Side-chain variants of a minibinder against a bacterial putative ATP-dependent zinc protease domain-containing protein

The binder covers a surface made mostly of beta strands on its target, a bacterial putative ATP-dependent zinc protease domain-containing protein. The site offers a strand edge for backbone pairing, a patch of nonpolar side chains beside it, and a rim of basic residues. Every structure here is computed, and each stated effect on binding comes from a calculated assessment of the interface rather than from an experiment.

Target sequence, which may be one domain of the protein: MKIIGWKETVDFIDFKLYNVPAKIDTGAKTSVLHCKFIELVKVKRKNFVRFIPLDDNFGGNGAVYMLPYHKERKVKNSFGSEENRFIVKTAISIFNENHEIEISLRDRSGMEFPMLLGRSFIRKKFLVDVSKSNLSKKESKTK

Starting binder, 65 residues: GFRVTVEDDGGTYTIFVEDLATGDPYILIVPLDIPDPRERMAEVREYVEDFVKFADVLRREKEAQ

A model of the two together, with the target as the first chain:
Amino acid sequence: MKIIGWKETVDFIDFKLYNVPAKIDTGAKTSVLHCKFIELVKVKRKNFVRFIPLDDNFGGNGAVYMLPYHKERKVKNSFGSEENRFIVKTAISIFNENHEIEISLRDRSGMEFPMLLGRSFIRKKFLVDVSKSNLSKKESKTK
Amino acid sequence: GFRVTVEDDGGTYTIFVEDLATGDPYILIVPLDIPDPRERMAEVREYVEDFVKFADVLRREKEAQ
């Protein structure tokens, strides 16, 4: 079982986004990715989620992606209003290994980290050393 | 117009639609669990046709903002 720090970087192979800063958030079950223009759409009678992953502040490239709808979660904000959050499946690379991940898509403009890694991704794969950071960069290099 | 490219990665198809006037990319990623290759490619073609239409709508929405 590999050790990760309180923050790491990950690659989104499908989105062509590399070295994305991610904070480890053991207080959250589901991982989160900052996205803009998030919408449920239909293509050929099937549901997809349309979004732009990241924005210029986090190294986004402006590309519009559509991935199959996986599920939706209603959450309450601090004002008691309900918001829908779409969850999609994709792959990330960390320690030069690909992992399937479920990500909740959110507009996190103004936040320090564009991605949070939640318990569902971390459990049974990693131990978290809160005194360390970016351990995956030290081991991800290959010849 | 649009330029269309399709990549196949183990039955997951990535359909790239590029706006030739702006260079803006629109990407659909769809896994297809269809064993018969003829049926699978027919489904891919239908996705391409529908997605090009959606990309055109998205492009027009972006311009109206």
């Amino acid at each position: 079982m590999k050790i990760i720090g309180w923050k790491e970087t990950v690659d989104f192979i499908d989105f062509k986004l590399y070295n994305v800063p991610a904070k480890i958030d053991t207080g959250a079950k589901t991982s989160v990715l900052h996205c803009k223009f998030i919408e449920l759409v239909k293509v050929k009678r099937k549901n997809f989620v349309r979004f732009i992953p990241l924005d210029d502040n986090f190294g986004g490239n402006g590309a519009v992606y559509m991935l199959p709808y996986h599920k939706e979660r209603k959450v309450k904000n601090s004002f008691g209003s309900e918001e829908n959050r779409f969850i999609v499946k994709t792959a990330i690379s960390i320690f030069n290994e690909n992992h399937e991940i479920e990500i909740s898509l959110r507009d996190r403009s103004g936040m320090e980290f564009p991605m949070l890694l939640g318990r569902s991704f971390i459990r049974k794969k990693f131990l978290v050393d809160v005194s360390k950071s970016n351990l995956s960069k030290k081991e991800s290099k290959t010849k | 117009g649009f330029r269309v490219t399709v990549e196949d990665d183990g039955g997951t198809y990535t359909i790239f639609v590029e706006d030739l006037a702006t260079g803006d990319p629109y990407i659909l990623i769809v896994p297809l669990d269809i064993p018969d290759p003829r049926e699978r490619m027919a489904e891919v073609r239908e996705y391409v046709e529908d997605f090009v239409k959606f990309a055109d709508v998205l492009r027009r929405e972006k311009e109206a903002q």

In the starting model, the binder's third strand pairs with the target, with Pro25, Ile27 and Ile29 making backbone hydrogen bonds to target Val64 and Met66. Binder Leu28 and Val30 rest against target Phe48. The binder's helix lies alongside, setting Tyr47, Phe51 and Phe54 on the patch around target Val43, Phe48 and Met66, while its Glu43, Glu46 and Asp50 surround target Lys44. All mutations are in the binder, and each variant is compared with the reference, the best design up to that point.

Pro25 to Lys probably makes a better binder. Both residues touch target Ala63 and form a backbone hydrogen bond with target Val64, and elsewhere binder Glu61 loses its salt bridge to target Arg50. The contacts do not explain the gain, though lysine may suit an extended strand better than the constrained proline ring does. This variant becomes the reference.

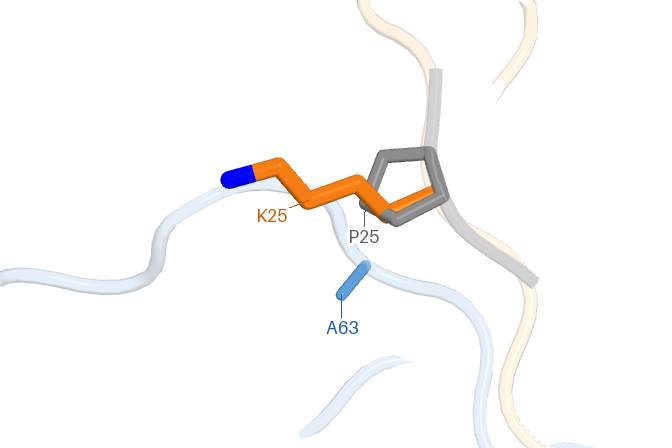
Pro25 to Lys beside target Ala63, with the old side chain in gray, the new one in orange and the target in blue. Each close-up shows one of several predicted models, with close polar atoms joined by dashes; some don't hold up in repeat predictions, and the text doesn't count them.

The model indicates that Phe54 to Leu strengthens the interface. In the reference, this helix position leans on target Met66, whereas leucine meets target Val41. The smaller, branched side chain may fit more easily between the helix and the target's sheet. Leu54 is carried forward.

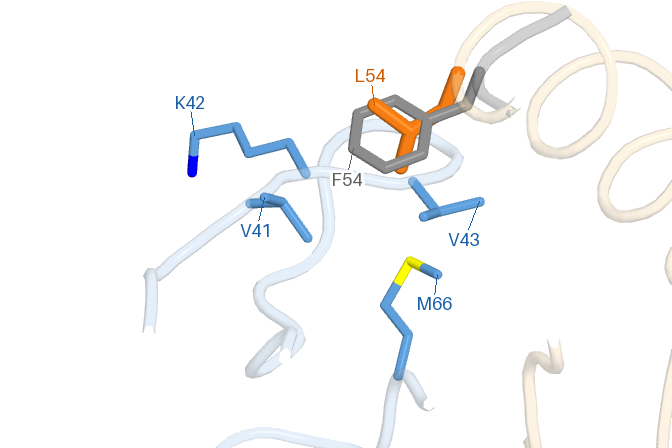
Phe54 to Leu with target Val41, Lys42, Val43 and Met66.

Phe51 to Ser is predicted to be neutral for binding. The ring's contact with target Met66 disappears, and serine only grazes target Val43. Binder Leu54, one helical turn away, now reaches Met66, which may offset the loss. The reference keeps Phe51.

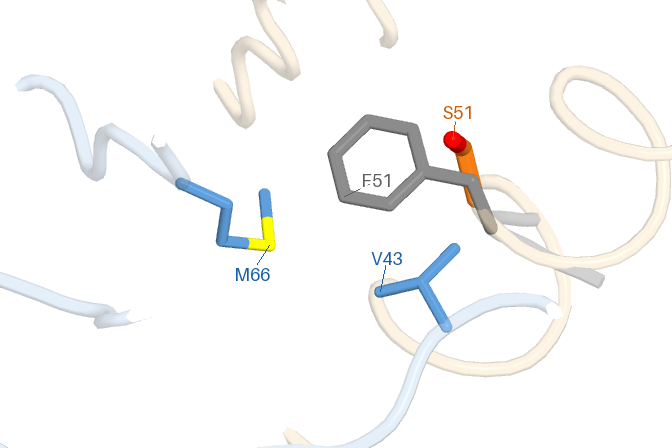
Phe51 to Ser with target Val43 and Met66.

From Glu43 to Asp, no effect on affinity is expected. The shorter side chain still makes a salt bridge from the helix to target Lys44, so either acid appears able to reach this loop residue. Glu43 stays.

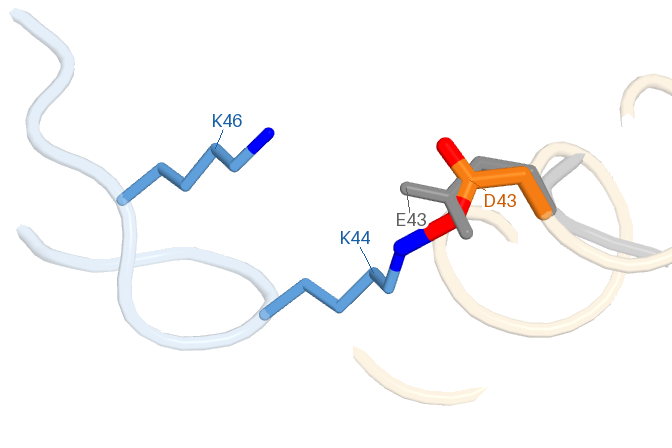
Glu43 to Asp near target Lys44 and Lys46.

Leu54 to Pro probably gives a far worse binder. Position 54 leaves target Val41 without finding another lasting partner, and binder Leu28 loses its contact with target Val43. Proline lacks the amide hydrogen needed for helical hydrogen bonding, so it may distort the helix as well as remove packing. The mutation is dropped.

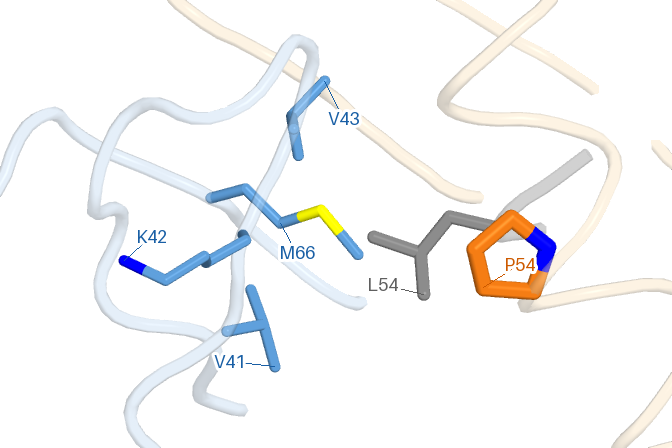
Leu54 to Pro with target Val41, Lys42, Val43 and Met66.

In the model, Tyr26 to Ile weakens the interface. Either residue at this third-strand position lies against target Val64, and binder Leu54 even gains a contact with target Met66. The contacts give no clear cause, but the broad ring may cover the valine better than isoleucine can. Tyr26 is retained.

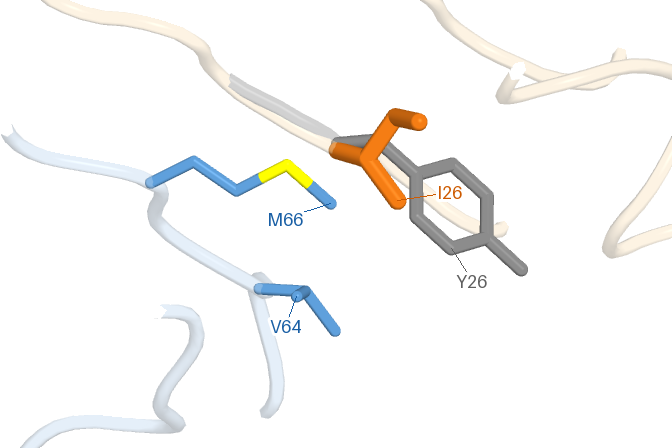
Tyr26 to Ile with target Val64 and Met66.

Phe51 to Pro is predicted to be strongly unfavorable for binding. Phenylalanine sits against target Met66, but the variant cannot be placed reliably on the target, so its contacts are unknown. Because serine is tolerated here, disruption of the helix is a likelier cause than loss of the ring. The reference is unchanged.

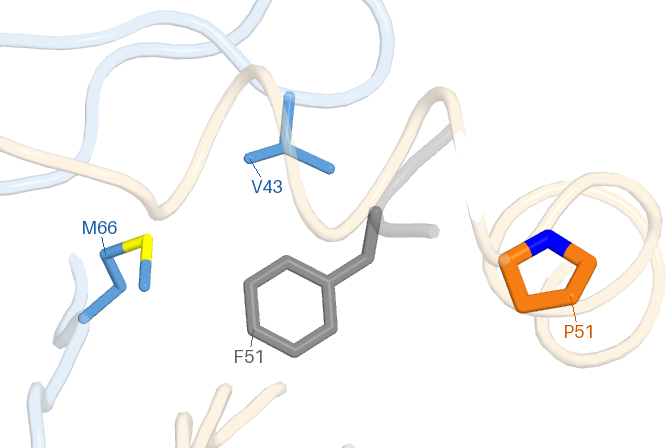
Phe51 to Pro, laid onto the reference pose, with target Val43 and Met66.

Together, Phe16 to Thr and Arg59 to Ala are expected to benefit affinity. Position 16 lies in the second strand and position 59 in the helix, and neither consistently touches the target before or after mutation. The contacts leave the gain unexplained, and it cannot be assigned to either mutation alone. Both enter the reference.

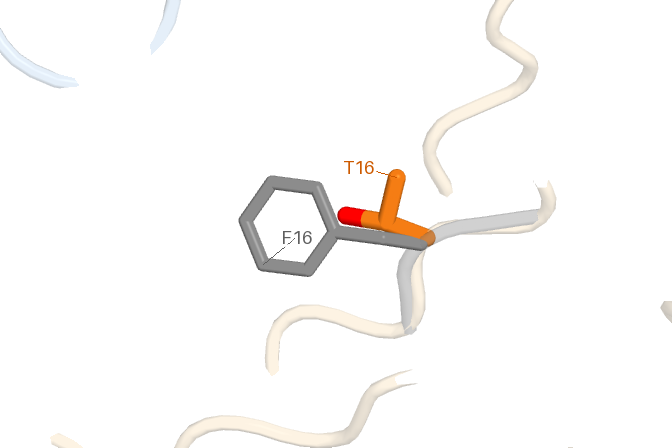
Phe16 to Thr, with no target residue near enough to be drawn.

Phe51 to Ile combined with Leu54 to Trp probably makes a worse binder. In the current reference, Phe51 touches target Val43 and Met66, and isoleucine keeps only Met66. Tryptophan meets target Val41 as leucine does, while binder Pro31 parts from target Pro68. The bulky indole may fit poorly, in line with the preference for leucine over phenylalanine at position 54, but the effects of the two mutations are not separated. Neither is kept.

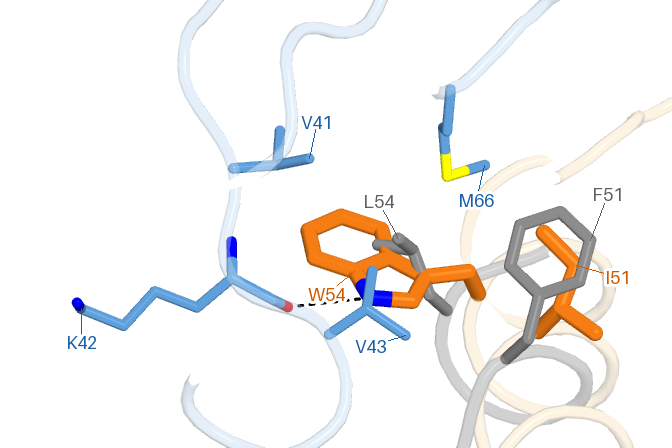
Phe51 to Ile and Leu54 to Trp with target Val41, Lys42, Val43 and Met66.

The model suggests that Glu46 to Arg leaves the interface about as strong as before. The salt bridge to target Lys44 gives way to neighboring positive charges, although the side chains still lie against each other. Exposure to solvent may soften both attraction and repulsion at this helix position. The reference retains Glu46.

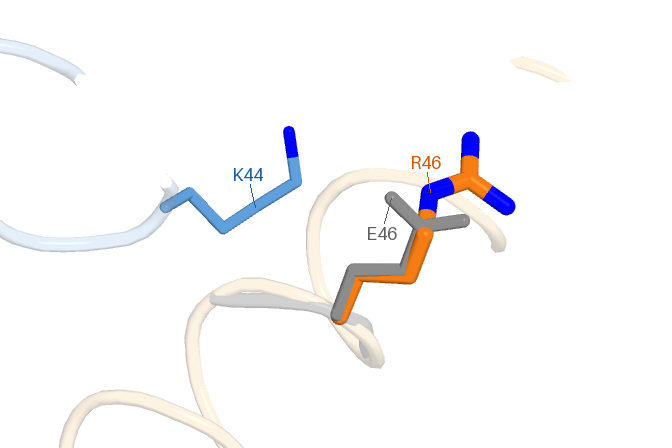
Glu46 to Arg beside target Lys44.

Tyr47 to Phe is computed to be neutral for binding. Both rings reach from the helix to target Val43, Lys44 and Phe48, and binder Glu43 gains packing against Lys44. The hydroxyl therefore seems to add little. Tyr47 stays.

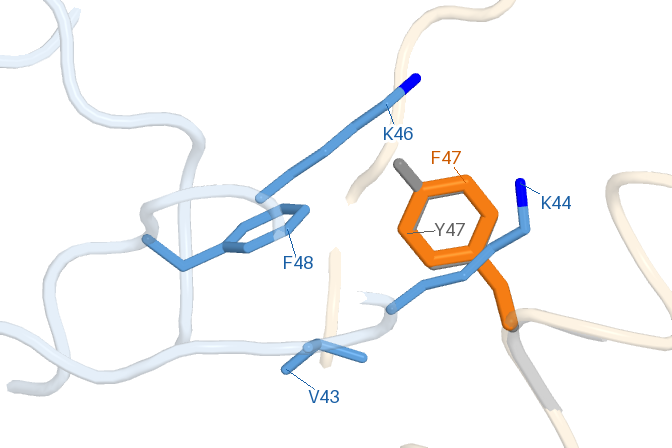
Tyr47 to Phe among target Val43, Lys44, Lys46 and Phe48.

The expected effect on affinity of Leu54 to Pro, now in the reference carrying Thr16 and Ala59, is severely detrimental. Contact with target Val41 is again lost, and this time binder Phe51 also separates from target Val43. A similar result in both backgrounds supports the inference that the helix must stay regular here. Leu54 remains.

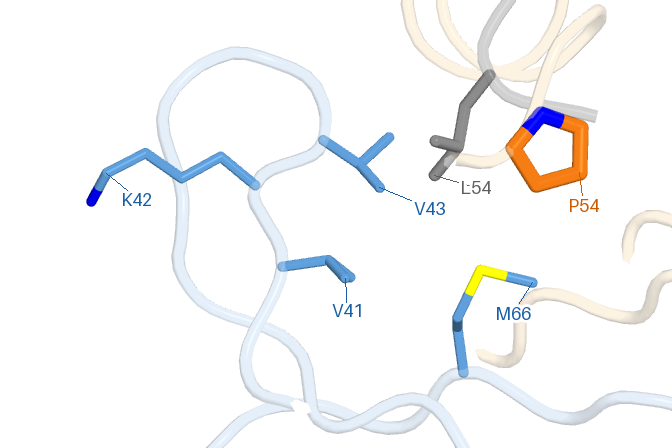
Leu54 to Pro near target Val41, Lys42, Val43 and Met66.

Phe51 to Val is probably a neutral change. Valine only brushes target Val43 and Met66, where the ring is well seated, and binder Pro31 loses target Pro68. In possible compensation, binder Leu54 reaches target Met66, and binder Glu43 gains packing against target Lys44 and a salt bridge to target Lys46. The variant is not adopted.

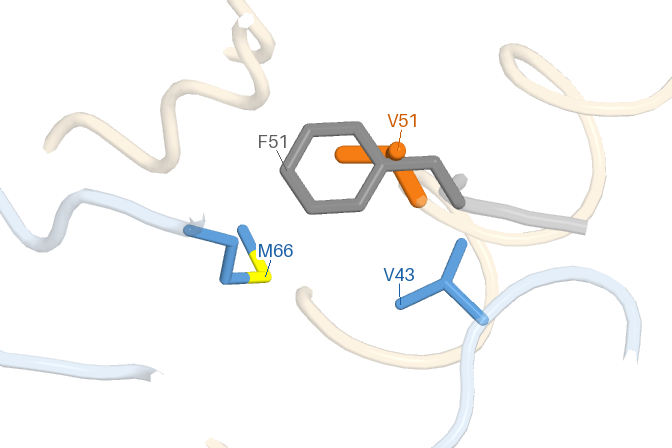
Phe51 to Val with target Val43 and Met66.

As modelled, Phe51 to Met leaves the strength of the interface essentially intact. Methionine keeps target Met66 but not Val43. Binder Glu43 and Leu54 gain packing against target Lys44 and Met66, respectively, while binder Pro31 and Asp50 lose theirs against target Pro68 and Lys44. These shifts may roughly cancel, and the reference stands.

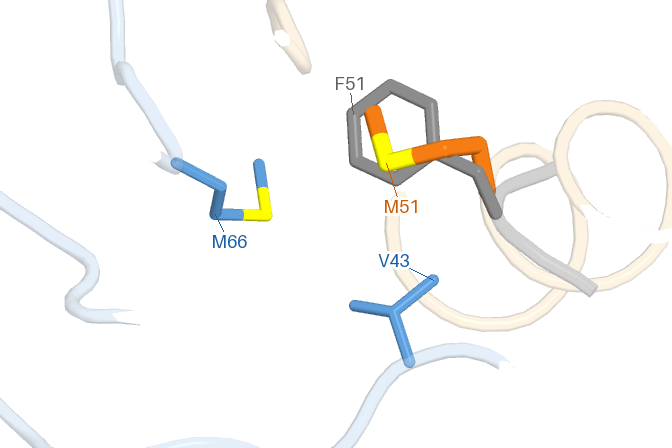
Phe51 to Met with target Val43 and Met66.

Glu43 to Gln is predicted to be neutral for binding. A hydrogen bond to target Lys44 replaces the salt bridge. Taken with the aspartate variant, this suggests that a polar partner serves here with or without a charge. Glu43 is kept.

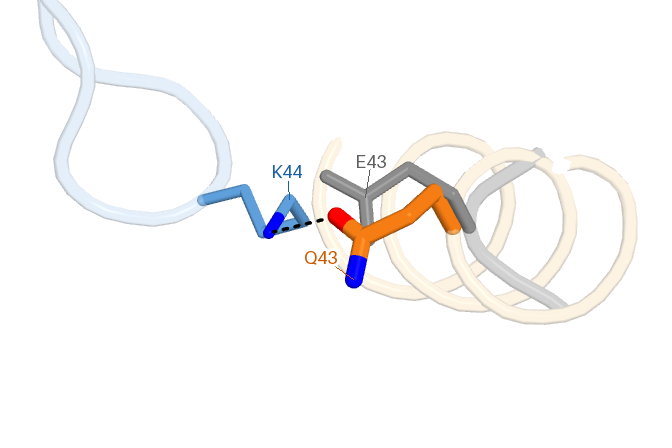
Glu43 to Gln beside target Lys44.

For Ile29 to Tyr, no change in affinity is expected. Tyrosine preserves the backbone pairing with target Met66 and the contacts with target Asp14, Tyr65 and Leu67, and adds a hydrogen bond to the Asp14 backbone. That bond may merely replace one to water. Ile29 remains in the reference.

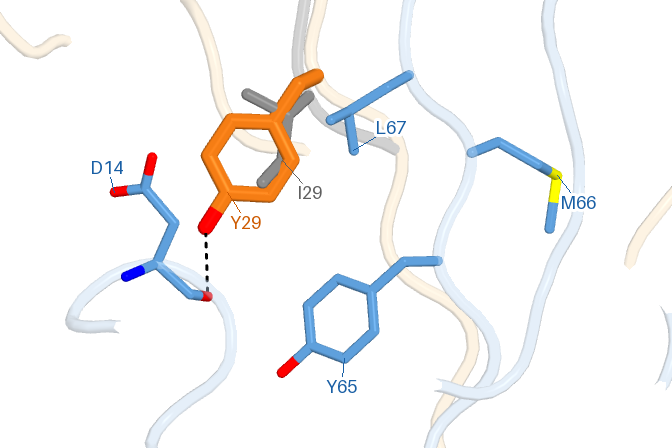
Ile29 to Tyr with target Asp14, Tyr65, Met66 and Leu67.

Ile27 to Tyr together with Val30 to Leu probably yields a worse binder. Tyr27 keeps the backbone pairing and the contact with target Tyr65, and also touches target Ala63. Leu30, like valine, meets target Phe48. In the binder's helix, Phe51 loses target Val43 and Leu54 gains target Met66. The larger strand residues may alter how the binder sits, but neither can be singled out, and both are dropped.

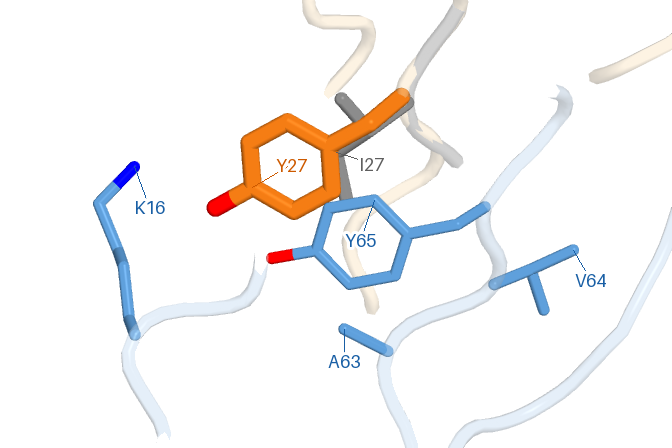
Ile27 to Tyr with target Lys16, Ala63, Val64 and Tyr65.

According to the model, Ile27 to Leu leaves the interface intact. The backbone hydrogen bonds to target Val64 and Met66 persist, as does packing against target Tyr65, so an aliphatic residue of the same size seems to serve equally well. The reference keeps Ile27.

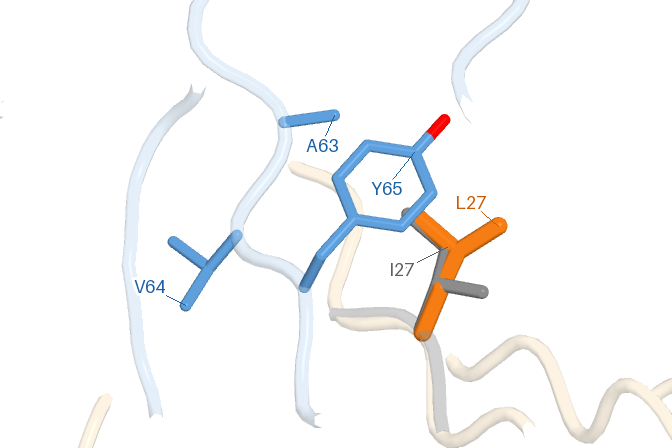
Ile27 to Leu with target Ala63, Val64 and Tyr65.

The best design overall carries Pro25 to Lys, Phe54 to Leu, Phe16 to Thr and Arg59 to Ala. It is predicted to bind far better than the starting design, and its interface is modelled with confidence.

Final binder: GFRVTVEDDGGTYTITVEDLATGDKYILIVPLDIPDPRERMAEVREYVEDFVKLADVLAREKEAQ

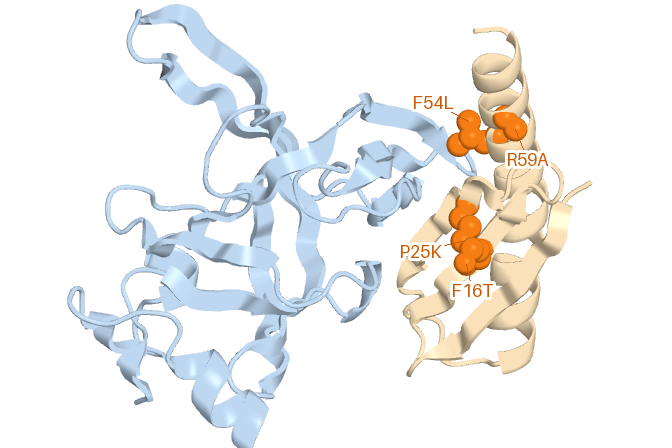
The whole final complex, with the target in pale blue, the binder in pale orange and the side chains that differ from the start as orange spheres.

Against this target, the predictions favor a binder strand paired with target Val64 and Met66 through positions 25, 27 and 29. Lysine is preferred to proline at 25, and tyrosine to isoleucine at 26. Position 27 accepts isoleucine or leucine, and position 29 isoleucine or tyrosine. Binder Leu28 and Val30 supply nonpolar cover for target Phe48, though neither is varied alone.

On the binder's helix, the predictions favor leucine over phenylalanine at 54, against target Val41, and accept either tyrosine or phenylalanine at 47. Position 51 tolerates serine, valine and methionine as well as phenylalanine. Polar residues at 43 and 46 meet target Lys44, but neither salt bridge appears individually necessary. Away from the interface, binder Thr16 and Ala59 are favored as a pair. The changes to avoid are Tyr27 combined with Leu30, Ile51 combined with Trp54 and, above all, proline at helix position 51 or 54.